User: The target is a Suppressor of fused-like domain-containing protein from Acinetobacter.

Target sequence: MKYTPEIQQICSVIVNTVISNDIFNDDCNLYYFEKENGTKRHQAVSTLRDDVNLHVIFSIPTNTRYIYITVSDGDANLIRQLFATLEDIEGHEQIGIGCVQLFDDTRLIENDVRGIILLPIITSDILNFLPTQLEINEVNYNFILVVFLSTKEYQQWETKGYDALIDYFIENEKDLVAFDLS

Starting minibinder: SPYTPEEELKIKFRAVEMYYRRKAKTGELSPEEARRELREKIQELIEEARRKGLDELAEWFEEKKREA

This is the structural model for those sequences.
């Protein structure tokens, strides 16, 4: 079994928290990527009951503290890989609300996805029922929303900062579940 | 986080604004309901800022609450 008892408990609590009502299908699939050092990055995927084209994708942290989560019409496998990368970055750098990360991946470029910004869970109409923090075995884990940035959105942030980016989101009615940002 | 606690709270404020503007626009909340709930969330931010000793930020949020 790839899961220790501790990881199984963390996974169970997080999955039950996310799949806690009738918003998402209770058929939640579990995945992982294994790194060369033996570290495993775990993720879970389900779909919306009202729209099976929308996936909820979330990380299940083991030695990090953020639960990266999003709802998206994009490829769930690609998004899982991005979350594994974010977890790797968290292990080596300070990461949190307002952080922007850039990615160079052909599948992202095809959709004009330049990167992501990490935002509070309240930002999402679908996910705002989730608690900000989740305590498991005296360890606090934090839900954090992953929001995809187009090239233009990244340029707003890079040149003018987070206030300008949020103004841009509001003005353009950013669709948080859309993965094609062209 | 590359942001200070003050900056993180300001980001949380903008996320709250964005959320309630969308709720009012979609009709899930009336404009009055959205404004009321926004003011309640800003009050929570005021209290968090004061707990963290960020009194100038708390006053800034008080102003935003009045403008809401």
């Amino acid at each position: 079994m790839k899961y220790t008892p501790e990881i199984q408990q963390i996974c169970s609590v997080i999955v039950n928290t996310v799949i806690s009502n009738d918003i998402f299908n209770d058929d939640c699939n579990l995945y992982y990527f294994e790194k060369e050092n033996g570290t495993k990055r775990h993720q879970a995927v389900s779909t919306l009951r009202d729209d099976v084209n929308l996936h909820v994708i979330f990380s299940i942290p083991t030695n990090t503290r953020y639960i990266y989560i999003t709802v998206s019409d994009g490829d769930a496998n690609l998004i899982r890989q991005l979350f594994a990368t974010l977890e790797d970055i968290e292990g080596h750098e300070q990461i949190g609300i307002g952080c922007v990360q850039l990615f160079d991946d052909t599948r992202l470029i095809e959709n004009d996805v330049r990167g992501i910004i990490l935002l509070p869970i309240i930002t999402s109409d679908i996910l705002n029922f989730l608690p900000t923090q989740l305590e498991i075995n005296e360890v606090n884990y934090n839900f954090i929303l992953v929001v995809f940035l187009s090239t233009k959105e990244y340029q707003q942030w890079e040149t003018k900062g987070y206030d300008a980016l949020i103004d841009y989101f509001i003005e353009n009615e950013k669709d948080l579940v859309a993965f094609d940002l062209s | 986080s590359p942001y200070t606690p003050e900056e993180e709270l300001k980001i949380k404020f903008r996320a709250v604004e964005m959320y309630y503007r969308r709720k009012a626009k979609t009709g899930e909340l009336s404009p009055e309901e959205a404004r009321r709930e926004l003011r309640e969330k800003i009050q929570e931010l005021i209290e968090e800022a004061r707990r963290k000793g960020l009194d100038e930020l708390a006053e800034w949020f008080e102003e935003k609450k009045r403008e809401a």

Model: All structures and effects on binding discussed here are computer predictions, not measurements.

User: The first step is M18S, in the binder's first helix. What happens?

Model: M18S is expected to reduce affinity. Met18 rests against the target's Thr123, Phe169 and Ile170, while the serine variant yields no reliable bound structure. A small polar side chain probably cannot cover this largely hydrophobic patch. The starting sequence remains the working design.

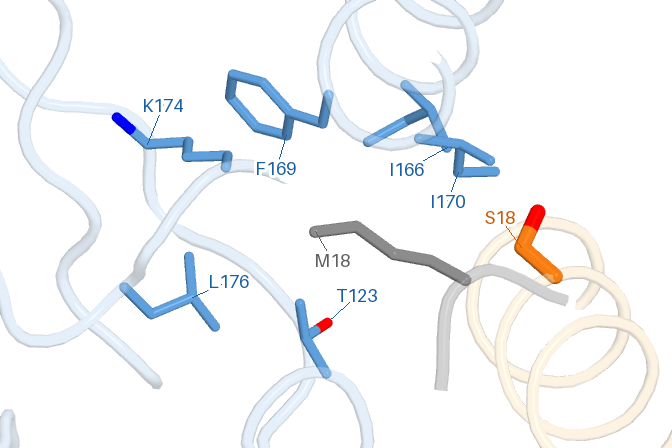
M18S near the target's Thr123, Phe169 and Ile170, with the old side chain gray, the new one orange and target residues blue. In every panel, a dashed line is a polar contact in that particular model; only those that persist from model to model count as bonds in the text.

User: What about E28M, in the loop after that helix?

Model: Predicted affinity is essentially unchanged. Glu28 lies near the target's Asp125, a like charge, and methionine makes no lasting contact. The binder's Ser1 gains a backbone hydrogen bond to the target's Gln94. Any repulsion at position 28 seems to matter little, and glutamate stays.

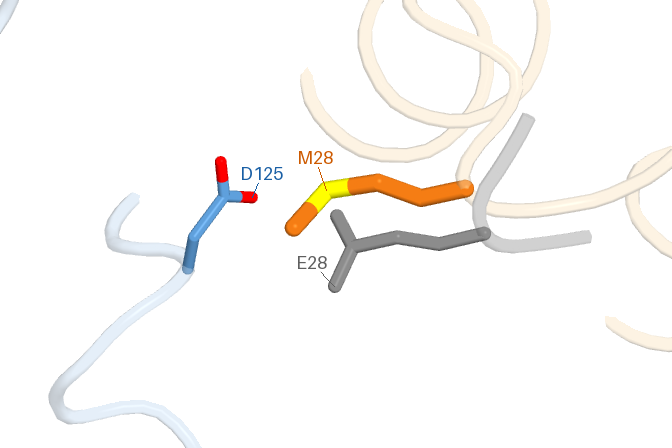
E28M beside the target's Asp125.

User: And R14H, in the first helix?

Model: This is expected to reduce affinity sharply. Arg14 forms salt bridges with the target's Asp163 and Asp167, hydrogen-bonds to the Asp163 backbone and leans on Ile166. With histidine, the binder's placement becomes uncertain. Being shorter and mostly uncharged, histidine likely cannot satisfy these acids, so arginine is kept.

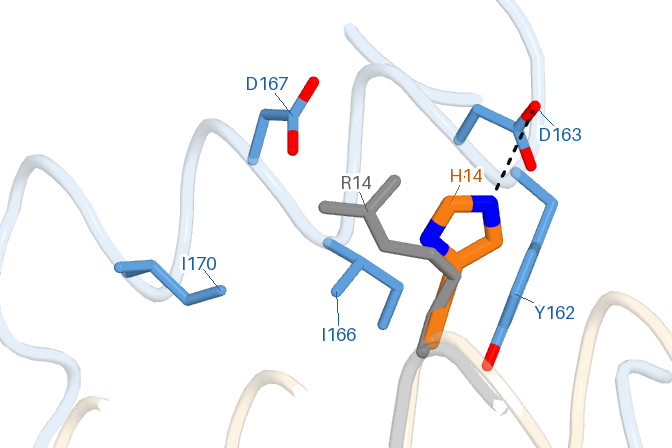
R14H with the target's Asp163, Ile166 and Asp167.

User: Does K10R, a turn earlier, make a difference?

Model: No appreciable change in affinity is expected. Lys10 only grazes the target's Tyr162, and arginine retains the positive charge without finding a stable partner. The mutation is not adopted.

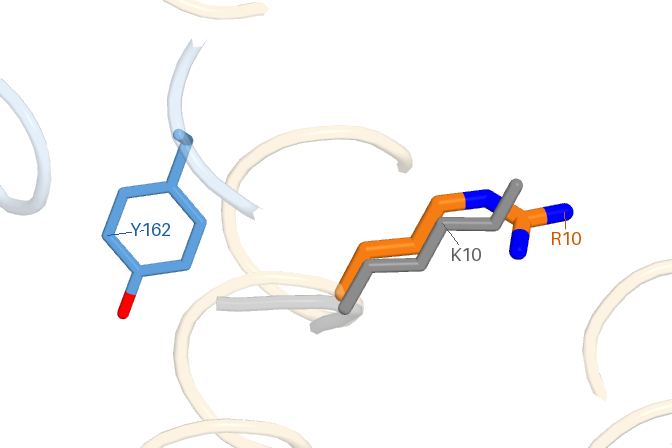
K10R next to the target's Tyr162.

User: How does R21I fare, farther along the helix?

Model: It is expected to enhance affinity greatly. Both arginine and isoleucine lie against the target's Ile170, but isoleucine offers a compact hydrophobic surface with no charge to keep hydrated, which may suit that neighbour better. Elsewhere, the binder's Glu8 and Ile11 gain contacts with the target's Ile97 and Gly98 respectively, while Met18 loses touch with Thr123, so a shift in seating may contribute. R21I enters the working design.

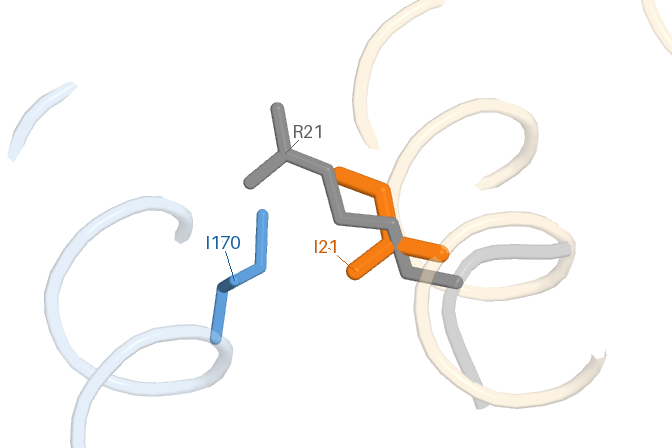
R21I with the target's Ile170.

User: With that in place, what does K10Q do?

Model: The prediction is that it strongly reduces affinity. In the working design, Lys10 now lies against the target's Tyr162. Glutamine does not hold this contact, and the binder's Glu8 also leaves the target's Ile97. Since arginine was tolerated earlier without a firm contact, positive charge may be what counts, though that comparison predates R21I. Lys10 stays.

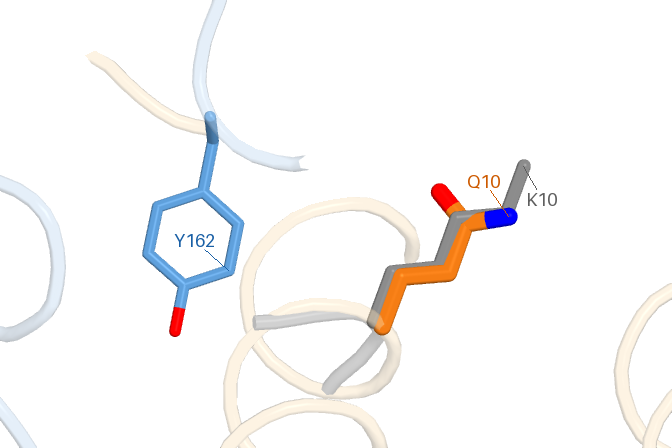
K10Q beside the target's Tyr162.

User: What about E8M, near the start of the helix?

Model: E8M is expected to reduce affinity. Glu8 sits against the target's Ile97, whereas methionine only brushes it. Placing a hydrophobic residue near another does not ensure that they fit together, and the weaker contact may explain the loss. Glutamate is retained.

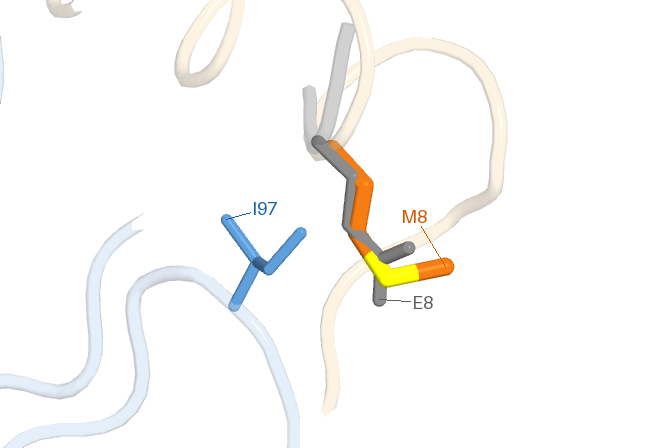
E8M near the target's Ile97.

User: Next is R22I, toward the helix's far end.

Model: This mutation is expected to enhance affinity. Arg22 makes a salt bridge with the target's Asp125 and a hydrogen bond to the Thr123 backbone. Isoleucine gives these up and settles against Ile170 and Glu173, plausibly extending the hydrophobic cover provided by the binder's Met18 and Ile21.

Contacts shift elsewhere too. The binder's Pro2, Ile11 and Arg14 gain interactions with the target's Gln94, Tyr162 and Asp163 respectively, while Tyr3 loses a hydrogen bond to Trp157 and Tyr19 stops resting on Asn128. R22I is carried forward.

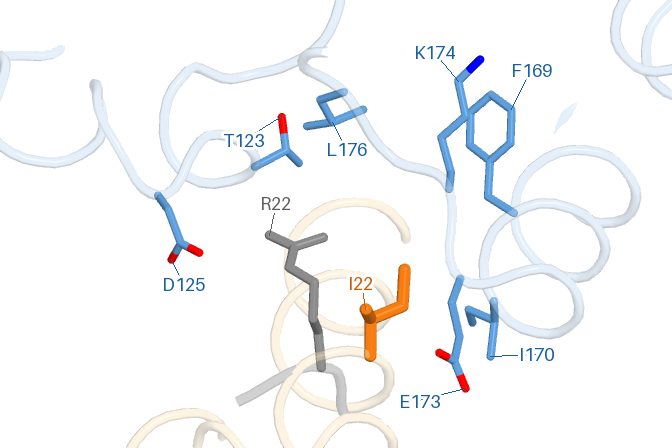
R22I with the target's Thr123, Asp125, Ile170 and Glu173.

User: What happens with K12I, earlier in the same helix?

Model: It is expected to enhance affinity. In the working design, Lys12 touches the target's Pro120, and isoleucine engages both Pro120 and Ile97. A branched hydrocarbon probably matches these nonpolar residues better than a flexible, charged chain. Although the binder's Tyr3 loses its hydrogen bond to the target's Gly98 backbone, K12I joins R21I and R22I in the working design.

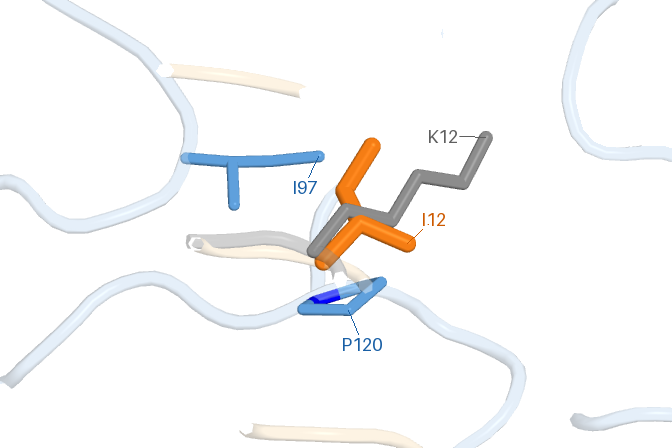
K12I with the target's Ile97 and Pro120.

User: What does reversing a charge with K25E do?

Model: Affinity is expected to stay about the same. Lys25 forms a salt bridge with the target's Glu173 and a hydrogen bond to the Ile170 backbone. Glutamate loses both and puts a like charge near Glu173. Perhaps water screens the charges at this end of the helix. The working design keeps lysine.

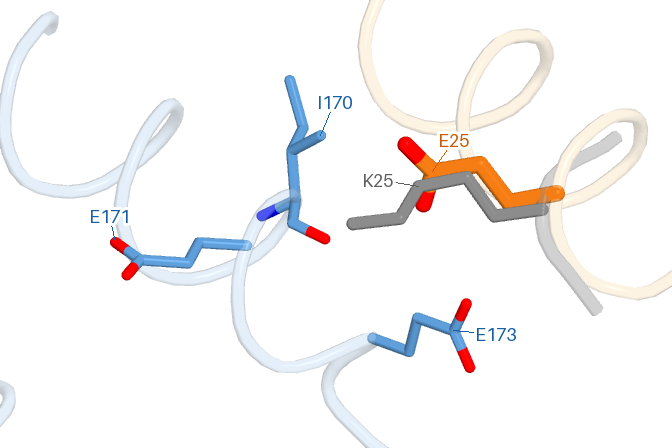
K25E near the target's Ile170 and Glu173.

User: And the charge reversal R14E?

Model: R14E is expected to reduce affinity severely. Arg14 pairs with the target's Asp163 and Asp167 while lying along Tyr162 and Ile166. The glutamate variant has no dependable binding position, so its contacts are unknown, but repulsion from those aspartates is a likely cause. Arg14 remains.

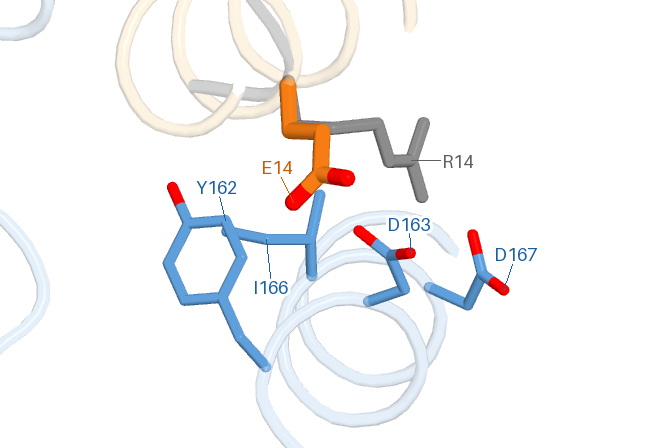
R14E, with the variant laid onto the earlier design's pose, near the target's Asp163 and Asp167.

User: How about an aromatic side chain, with M18F?

Model: Expected affinity is much as before. Met18 now contacts the target's Thr123, Ile166, Phe169 and Ile170. Phenylalanine trades Ile166 for Lys174 and Leu176. Meanwhile, the binder's Tyr3 regains its hydrogen bond to Gly98, Tyr19 leaves Thr123, and Lys25 loses its salt bridge. The patch appears to accept either large hydrophobic residue, and methionine stays.

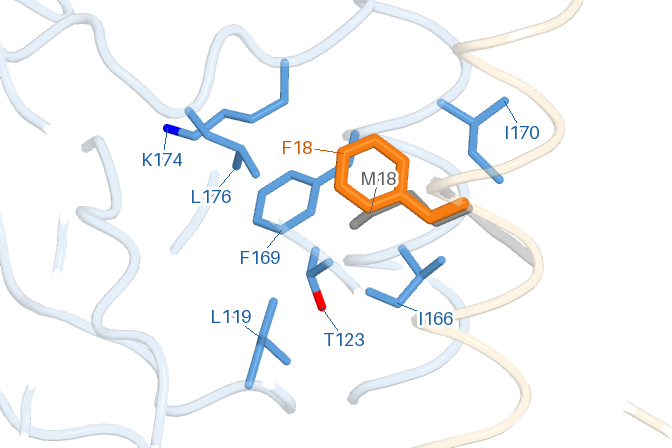
M18F among the target's Thr123, Ile166, Phe169, Ile170, Lys174 and Leu176.

User: What does A15V do in the middle of the helix?

Model: It is expected to reduce affinity. Ala15 sits against the target's Pro120, and valine also reaches Leu119 and Thr123. Those added contacts may reflect crowding where the helix approaches the target closely. Valine also favors helices less than alanine does. Ala15 is kept.

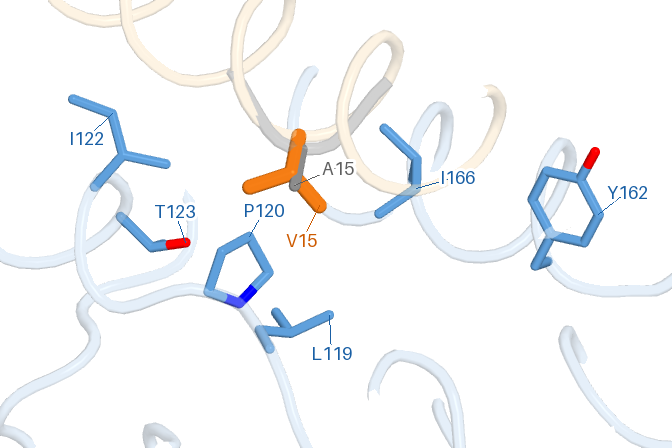
A15V with the target's Leu119, Pro120 and Thr123.

User: The next step is M18D.

Model: This one is expected to reduce affinity substantially. Aspartate keeps only the target's Ile170 among methionine's partners. The interface also rearranges: the binder's Ile11 moves from Gly98 and Tyr162 toward Pro120, Arg14 leaves Tyr162, and Tyr19 picks up Ile122 and Asn128. Together with serine and phenylalanine, this suggests that position 18 needs hydrophobic bulk, with a short, charged group especially ill suited. Met18 remains.

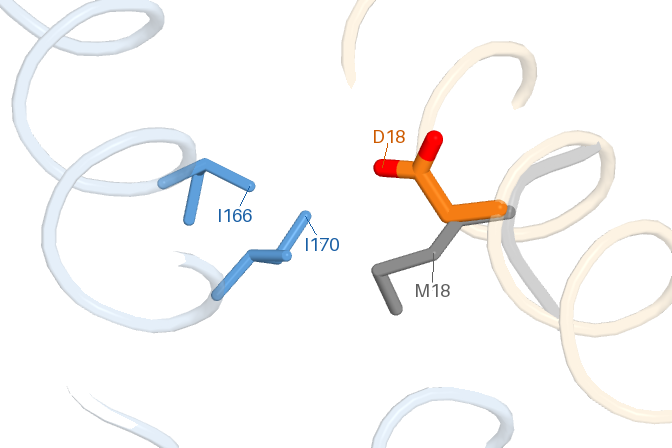
M18D, with the old binder laid onto the new pose, near the target's Ile166 and Ile170.

User: What does R14H do in the current working design?

Model: Again it is expected to reduce affinity sharply. Histidine touches the target's Tyr162 but loses arginine's interactions with Asp163, Ile166 and Asp167. The binder's Tyr19 also loses a hydrogen bond to Asp125, and Lys25 its salt bridge, though Tyr3 bonds to Gly98 again. The added isoleucines apparently cannot make up for arginine's reach and charge, so Arg14 stays.

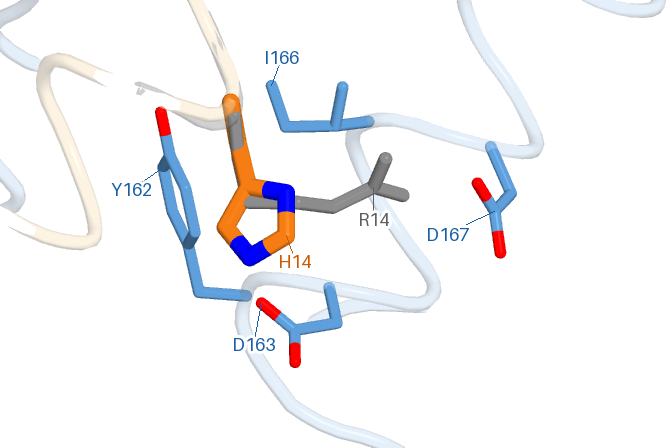
R14H with the target's Tyr162, Asp163, Ile166 and Asp167.

User: What about Y3W, in the binder's opening loop?

Model: Little change in affinity is predicted. Tyr3 rests on the target's Gly98, while tryptophan hydrogen-bonds to the Ile97 backbone and lies against Cys99. The binder's Ile11 loses its contact with Gly98. These gains and losses may cancel, and tyrosine is retained.

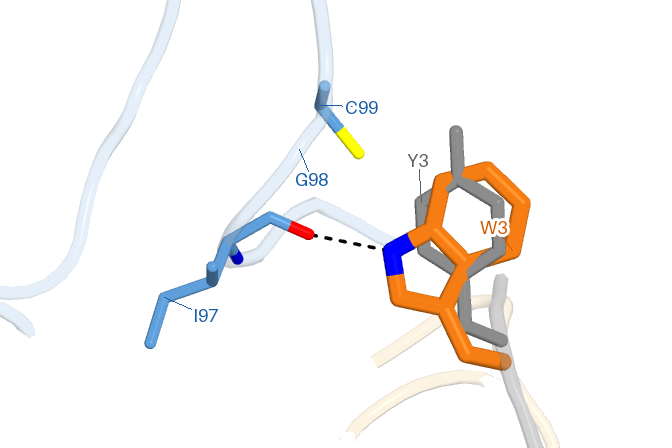
Y3W beside the target's Ile97, Gly98 and Cys99.

User: How does K25L compare?

Model: It is expected to leave affinity roughly level. Leucine still touches the target's Glu173 but cannot form lysine's salt bridge or its hydrogen bond to Ile170. The binder's Tyr3 recovers its bond to the target's Gly98. As with glutamate, Lys25's polar interactions appear dispensable, but the swap offers no gain and is not kept.

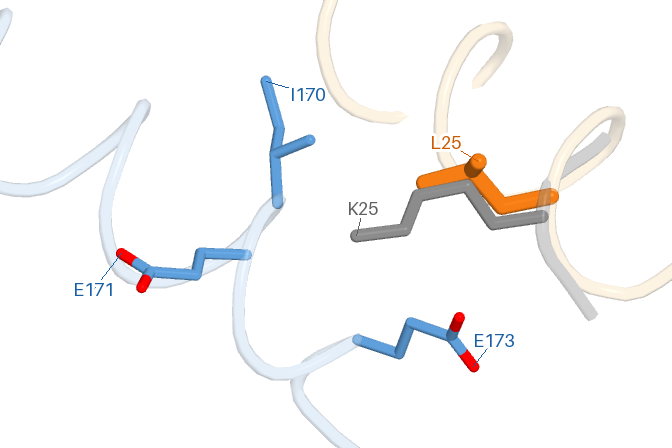
K25L near the target's Ile170 and Glu173.

User: And K23R, in the same stretch of helix?

Model: Predicted affinity hardly moves. Lys23 forms a salt bridge with the target's Asp125, which arginine only skims, and the binder's Tyr3 again bonds to the target's Gly98. The salt bridge may contribute little, and lysine stays.

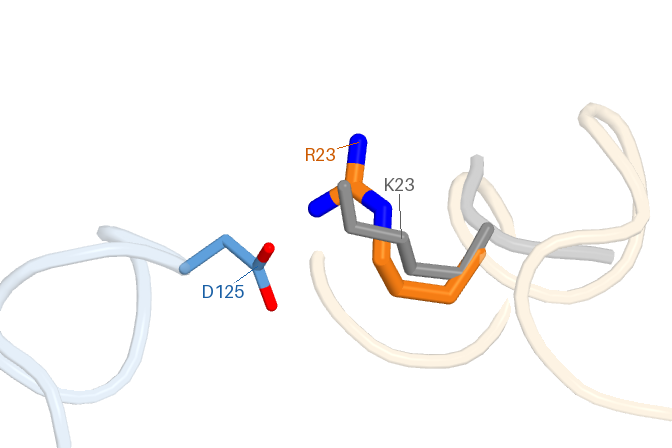
K23R next to the target's Asp125.

User: Which design comes out best overall?

Model: The one carrying K12I, R21I and R22I. It is expected to have much higher affinity than the starting design, and its interface is predicted with confidence.

Final sequence: SPYTPEEELKIIFRAVEMYYIIKAKTGELSPEEARRELREKIQELIEEARRKGLDELAEWFEEKKREA

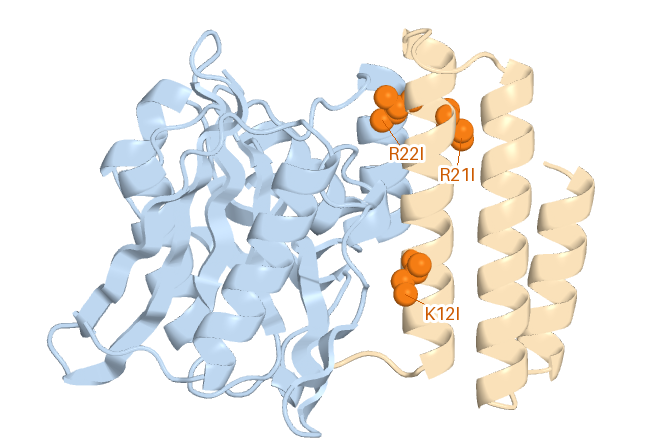
The final complex, with the target pale blue, the binder pale orange and side chains that differ from the start as orange spheres.

User: So what does this target want from a binder?

Model: The predictions favor a helix with a hydrophobic face and a well-placed arginine. The binder's Arg14 supplies the length and positive charge to meet the target's Asp163 and Asp167. Position 18 needs a large hydrophobic side chain, methionine or phenylalanine, over the target's Phe169 and Ile170. Isoleucine is favored at 21 and 22, against Ile170, and at 12, against Ile97 and Pro120. Position 15 does better as alanine, and position 10 seems to prefer a positive charge.

The predictions argue against histidine or glutamate at 14, small polar or acidic residues at 18, valine at 15, glutamine at 10 and methionine at 8. Binder positions 3, 23, 25 and 28 tolerate the substitutions tried, so a salt bridge or like-charge pair should be judged by where it sits: the modelled charge pairing at 14 appears critical, while that at 25 can be reversed with little effect.